The target is the T6SS immunity protein Tdi1 C-terminal domain-containing protein from Methylobacterium.

Target sequence: MLSKVGVSSWLDGIFRTCDPELIWPSLDDALDGKNLLQPSDCVPYLISAFGVVYAWNAVIGAIKFDFQRGRITCFEDPNVENHVNNEGSFLAPFIAEKDTYDEYGLYDAAVKKFGPLSENQIFSFAPIFALGGQPEHSNLIVTDVRAHLALLAQPQEFDILHFDSERYPGGFERIE

Starting nanobody, numbered sequentially along the chain: EVQLVESGGGLVQAGGSLRLSCVASGITIYGDFMAWYRQPPGNERDWVATIEGGKTFYADSVKGRFTVSRDNAKNTLYLQMNSLEPEDTATYYCWDDDRRIWGQGTLVTVSS

Modelled complex:
Amino acid sequence: MLSKVGVSSWLDGIFRTCDPELIWPSLDDALDGKNLLQPSDCVPYLISAFGVVYAWNAVIGAIKFDFQRGRITCFEDPNVENHVNNEGSFLAPFIAEKDTYDEYGLYDAAVKKFGPLSENQIFSFAPIFALGGQPEHSNLIVTDVRAHLALLAQPQEFDILHFDSERYPGGFERIE
Amino acid sequence: EVQLVESGGGLVQAGGSLRLSCVASGITIYGDFMAWYRQPPGNERDWVATIEGGKTFYADSVKGRFTVSRDNAKNTLYLQMNSLEPEDTATYYCWDDDRRIWGQGTLVTVSS
């Protein structure tokens, strides 16, 4: 059986496995000044076409880094000890539907305009959101992943959120 | 000017259904972290549902009855409300967390 997730299944190209050495410096940028998570404890393993990075943390499982918005989302509370059975969170991106990860509804348009991404590329927007940009077709760009994630991180102070729709009235709480 | 405008509220009998819309203007809401809240008469706003990317989350009181969705082509957030109960009576508000703006609200009244 292809069991639960095919290793090379990228949801029609929206997600890719990533080279940790290429992406890790961007996690360092995102976590600069943060105390709850250390970059050395977060191993990047997937990147979306629009620069969302999933990293694995041995204690709390998968962590979502949204560089466009300056948000880091934990699905387990990093302030609580005794996290077990985090393996499901690692696999969630591999089994989710394509539309779950096409946040802007622009993936097909971007591929039509620029072609499929090469290994070191992402789609993004100019200007970046932190500088007033919006996710519109006319603003689409294709760019180098390492340089662009650094550019996205520079003007932002990232928030760390714990997302738990059963626990929090708004579905999340900013924890750092 | 940036606005969120809710519509689709009204009077409905218990067991009925309504679909609320939240139309954005002046911004594109694609991918935004958005939510529905409701304010029962004389009470505080309560969280109802959240959409973050393609993932959806619900308050326990509405799970299985309500569905949040987004139509990027129409720049519109929806709340499909089924099996309505009198306790669902409230003004329903759309919230865009990325922009930190509220809609003006649409009243839903569920009669027994």

Every structure and every change in binding here comes from computation, not experiment.

Round 1 makes Y30V/K55W, in the binder's CDR1 and CDR2. The starting design has no reliable pose, so the old residues have no contacts to report. The variant ranks far higher and becomes the incumbent. V30 rests against target Y104 and P135, and its backbone hydrogen-bonds to R69. W55 hydrogen-bonds to target Y54 and lies against that ring, A92, P93, A96 and T100. Covering this largely nonpolar patch plausibly anchors the binder, though the two mutations share the credit.

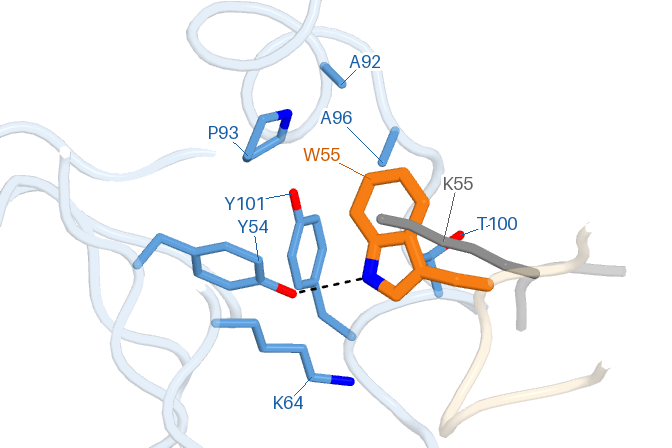
K55W near target Y54, A92, P93, A96 and T100, with the old side chain gray, the new one orange and target residues blue. In every panel, a dashed line is a polar contact in that particular model; the text follows the consensus of the predictions, so the two can differ.

Round 2 tries D97H/D98N in CDR3, where D97 forms a salt bridge with target R174, and D98 with R69 and R71. The pair underperforms in silico. H97 finds no lasting partner and N98 only grazes its two arginines. Losing negative charge beside this basic surface may be the cost, but either mutation could be responsible.

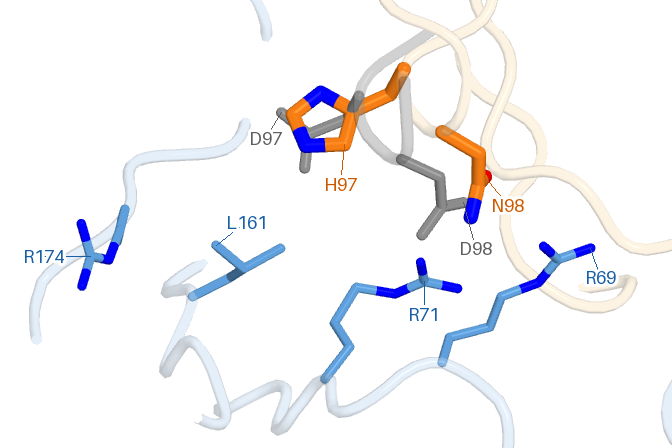
D97H/D98N with target R69, R71, L161 and R174.

In round 3, F33Q/E52W replaces a CDR1 ring that contacts target R71, L161 and F172, and a CDR2 glutamate that pairs with K64 and R71 despite sitting near acidic D66. The result is far inferior by the score, with no dependable pose. Giving up nonpolar packing and two salt bridges together is probably too much.

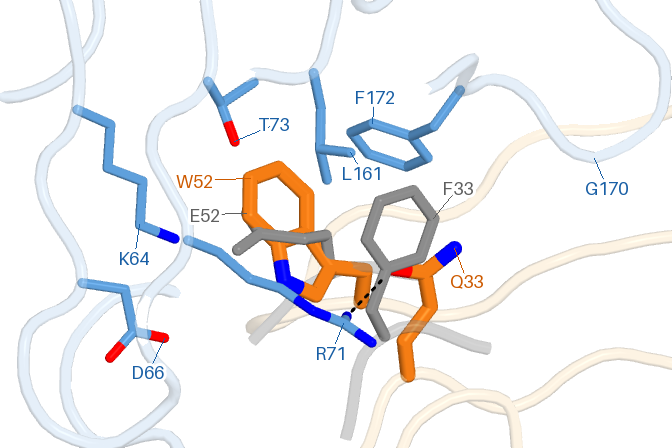
F33Q/E52W among target K64, D66, R71, L161 and F172.

Round 4 tests D97Y alone, removing the salt bridge to target R174. It ranks about level, and the incumbent stays. The tyrosine leans on target R71 and F172 and hydrogen-bonds to D159. These contacts apparently compensate, so position 97 need not be acidic.

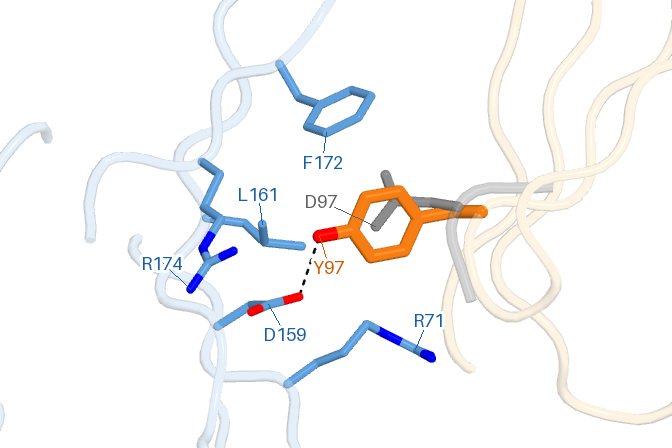
D97Y beside target R71, D159, F172 and R174.

Round 5 brings D32I to CDR1, where the aspartate pairs with target R69. This design ranks lower. I32 still touches R69 but cannot balance its charge, and binder E52 loses its salt bridge to target R71. The setback may reflect that wider rearrangement as much as the local change.

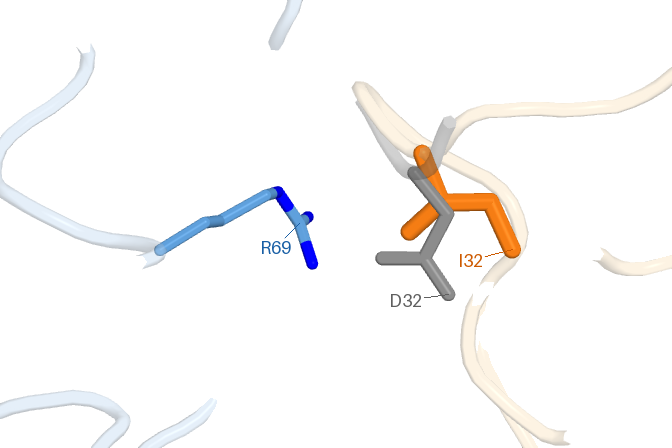
D32I next to target R69.

Round 6 introduces G31L at a CDR1 glycine whose backbone hydrogen-bonds to target R69. It outperforms the incumbent in silico and takes its place. The leucine reaches target F129 and P135, likely covering nonpolar surface that glycine leaves open, while binder T28 gains a hydrogen bond to target Q134. The salt bridge from binder D32 to R69 disappears here too, so it seems dispensable.

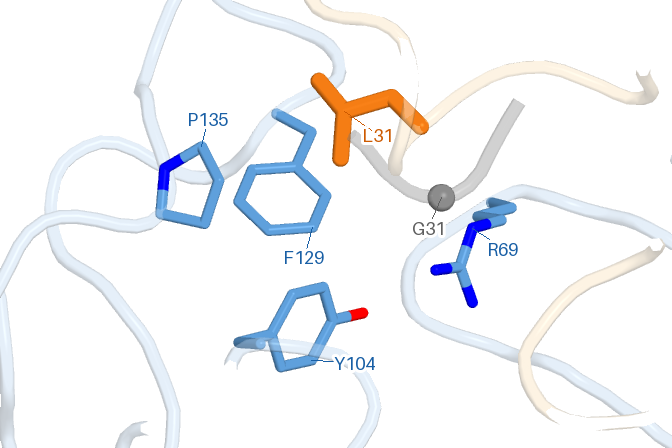
G31L near target R69, Y104, F129 and P135, with the old binder laid onto the new pose.

Round 7 combines V30E/W55I. The valine contacts target R69 and Y104, and the tryptophan spans Y54, K64, A92, P93, A96 and T100. The variant ranks far lower and cannot be placed with confidence. Isoleucine lacks the indole's breadth and hydrogen-bond donor, and glutamate puts charge against an aromatic ring; either could hurt.

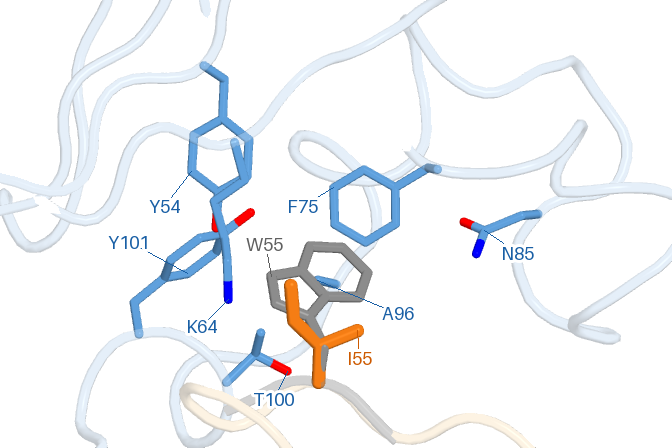
W55I near target Y54, K64, A96 and T100, with the variant laid onto the earlier pose.

Round 8 makes G54D in CDR2, where the glycine only brushes target T100 and E103. By the score it is far inferior, and no convincing pose remains. Aspartate may be repelled by E103, or this part of the loop may need glycine's small size and flexible backbone.

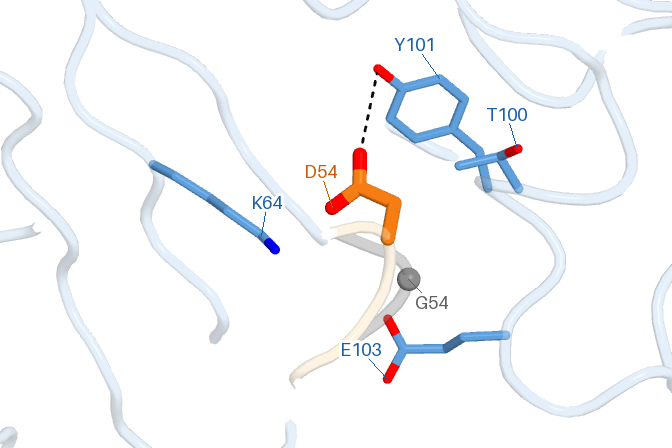
G54D with target K64, T100, Y101 and E103.

In round 9, F33W/W55K enlarges the ring that sits on target L161, F163 and F172, and restores lysine in place of the tryptophan by target Y54. It underperforms heavily in silico and has no settled pose. Removing the presumed anchor could explain this, leaving the effect of W33 unknown.

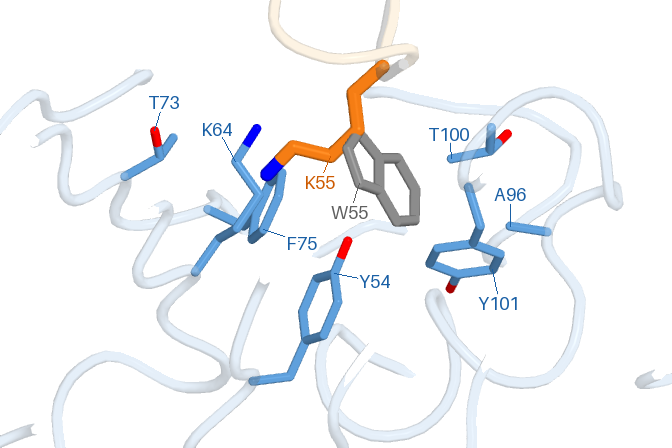
W55K near target Y54, K64, A96 and T100, with the variant overlaid on the earlier pose.

Round 10 pairs F33T/G54R, changing that same phenylalanine and the glycine near target T100 and E103. The design ranks far lower. The binder shifts: T33 hydrogen-bonds to target R69, R54 finds no consistent partner, and V30 loses its hold on target R69 and Y104. A polar residue may serve the hydrophobic patch poorly, and arginine may disturb CDR2.

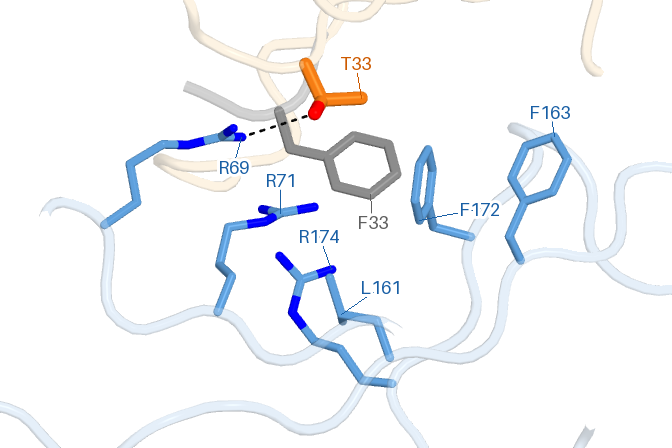
F33T with target R69, R71, L161, F163 and F172.

Round 11 tries G53A/F57L in CDR2. G53 lightly touches target R69 and E103, while F57 nestles against target F75 and F163. The variant is far inferior by the score, and its pose is uncertain. An added methyl could strain the loop, or leucine could fit the aromatic neighbours less well.

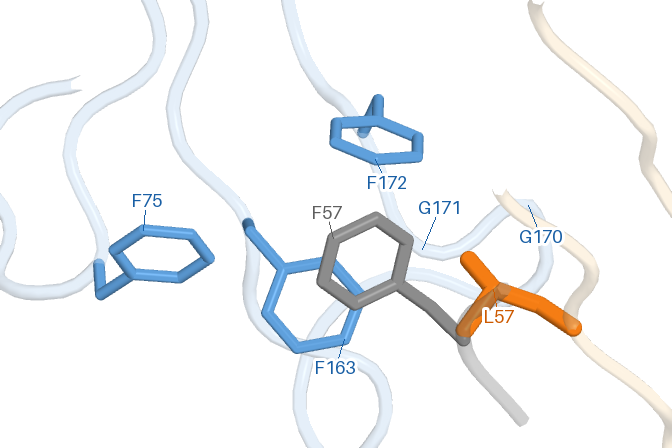
F57L near target F75, F163 and F172.

Round 12 applies G54K/F57W to the glycine by target T100 and E103 and the ring against F75 and F163. This ranks far lower, without a trustworthy pose. A positive charge at binder position 54 offers no rescue, which points toward a need for glycine, although the bulkier W57 may contribute.

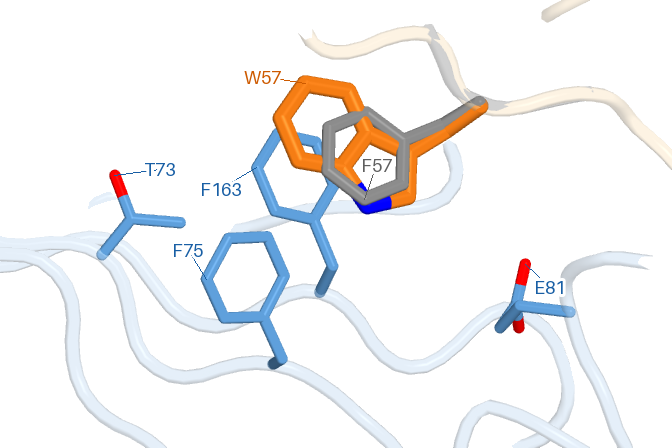
F57W near target T73, F75, E81 and F163, with the variant laid onto the earlier pose.

Round 13 makes W55K/R100Q, replacing the tryptophan on the target's Y54 patch and a CDR3 arginine that sits close to like-charged target R174. In silico it underperforms by a wide margin, and no pose holds up. Any relief from repulsion seems too small to offset losing the tryptophan.

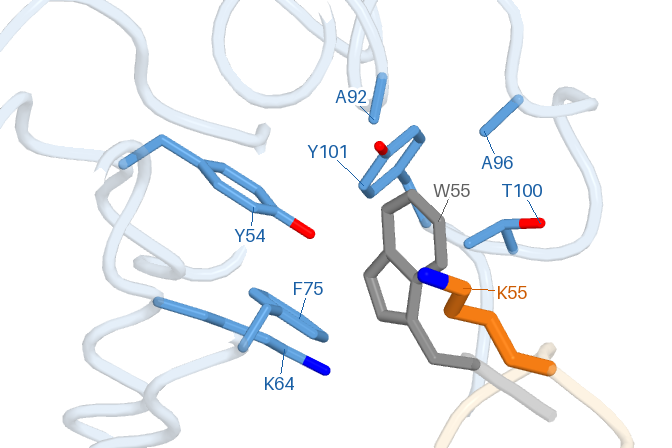
W55K beside target Y54, K64, A92, A96 and T100.

Round 14 tests F33I/D97Q. F33 contacts target L161, F163 and F172, while D97 touches F172 and pairs with R174. The variant is superior by the score and becomes the incumbent. I33 fits against target R71 and F172, Q97 hydrogen-bonds to the F172 backbone, and binder E52 now reaches F172 too. A smaller but still hydrophobic residue at 33 may let its neighbours settle around that ring, though neither mutation is tested alone.

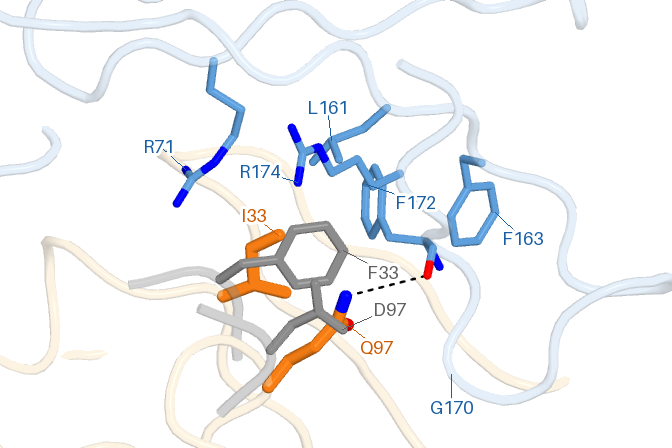
F33I/D97Q among target R71, L161, F163, F172 and R174.

Round 15 introduces V30D/L31M. Their backbones hydrogen-bond to target R69 and R71 respectively, and their side chains meet Y104 and F129. The design ranks far lower. Both backbone bonds survive and M31 still reaches F129, but D30 drops the Y104 contact and binder T28 lets go of target Q134 and P135. As with V30E, an acid may be a poor match for Y104, though methionine could share the blame.

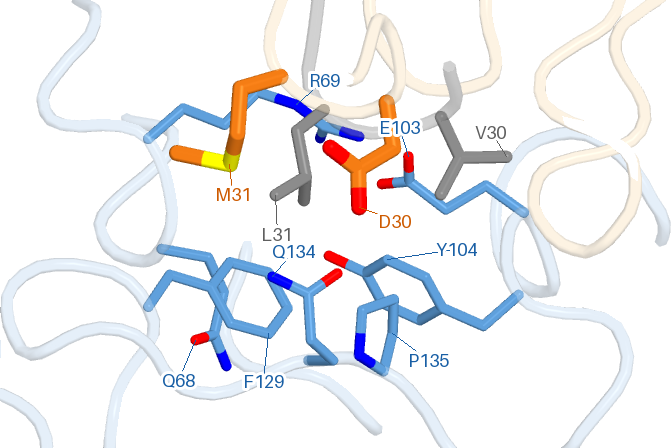
V30D/L31M near target R69, Y104, F129, Q134 and P135.

Round 16 combines G54R/D98N, at the glycine skirting target T100 and E103 and the aspartate paired with R71. It underperforms sharply in silico. R54 lies along target D99 and T100 and hydrogen-bonds to the backbones of D99 and D102, while N98 keeps only a hydrogen bond to R71. The new contacts apparently cannot repay the loss of the glycine and the salt bridge, and binder W47 also leaves target F163 and S165.

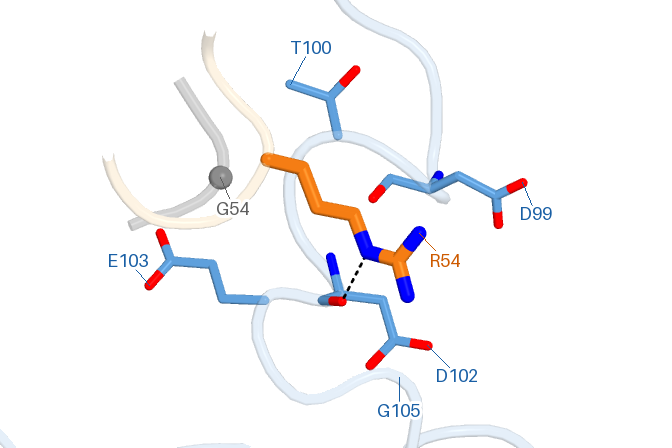
G54R beside target D99, T100, D102 and E103.

The best design overall comes from round 14 and carries Y30V/G31L/F33I/K55W/D97Q. It ranks far higher than the start and has a confidently predicted interface.

Its sequence: EVQLVESGGGLVQAGGSLRLSCVASGITIVLDIMAWYRQPPGNERDWVATIEGGWTFYADSVKGRFTVSRDNAKNTLYLQMNSLEPEDTATYYCWDQDRRIWGQGTLVTVSS

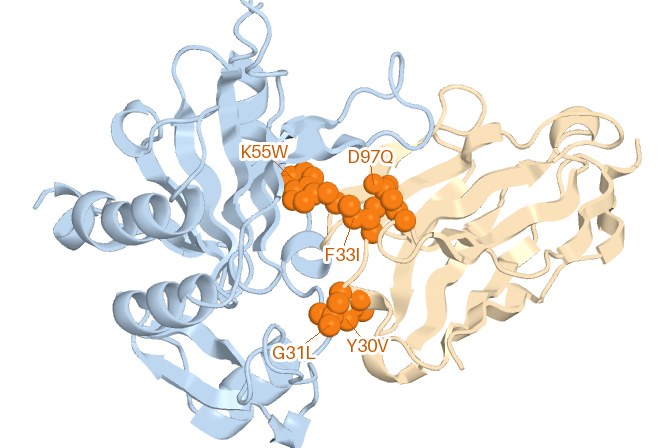
The final complex, with the target pale blue, the binder pale orange and side chains that differ from the start as orange spheres.

The predictions favor a binder that covers several nonpolar patches on this target. Tryptophan at binder position 55 suits the surface around target Y54, A92, P93 and A96. Aliphatic residues at 30, 31 and 33 meet target Y104, F129 and F172 respectively, while binder W47 and F57 lie on target F163. Acids at binder positions 52 and 98 complement target R71, with E52 also reaching K64. Position 97 can be neutral, with glutamine bonding to the target's backbone.

The clearest thing to avoid is a charged replacement for binder G54, the only position where a lone mutation sharply lowers predicted binding; isoleucine at 32 costs less. On evidence from paired mutations, the predictions also discourage replacing binder E52, G53, W55, F57 or D98, putting an acid at 30, or placing a polar residue at 33.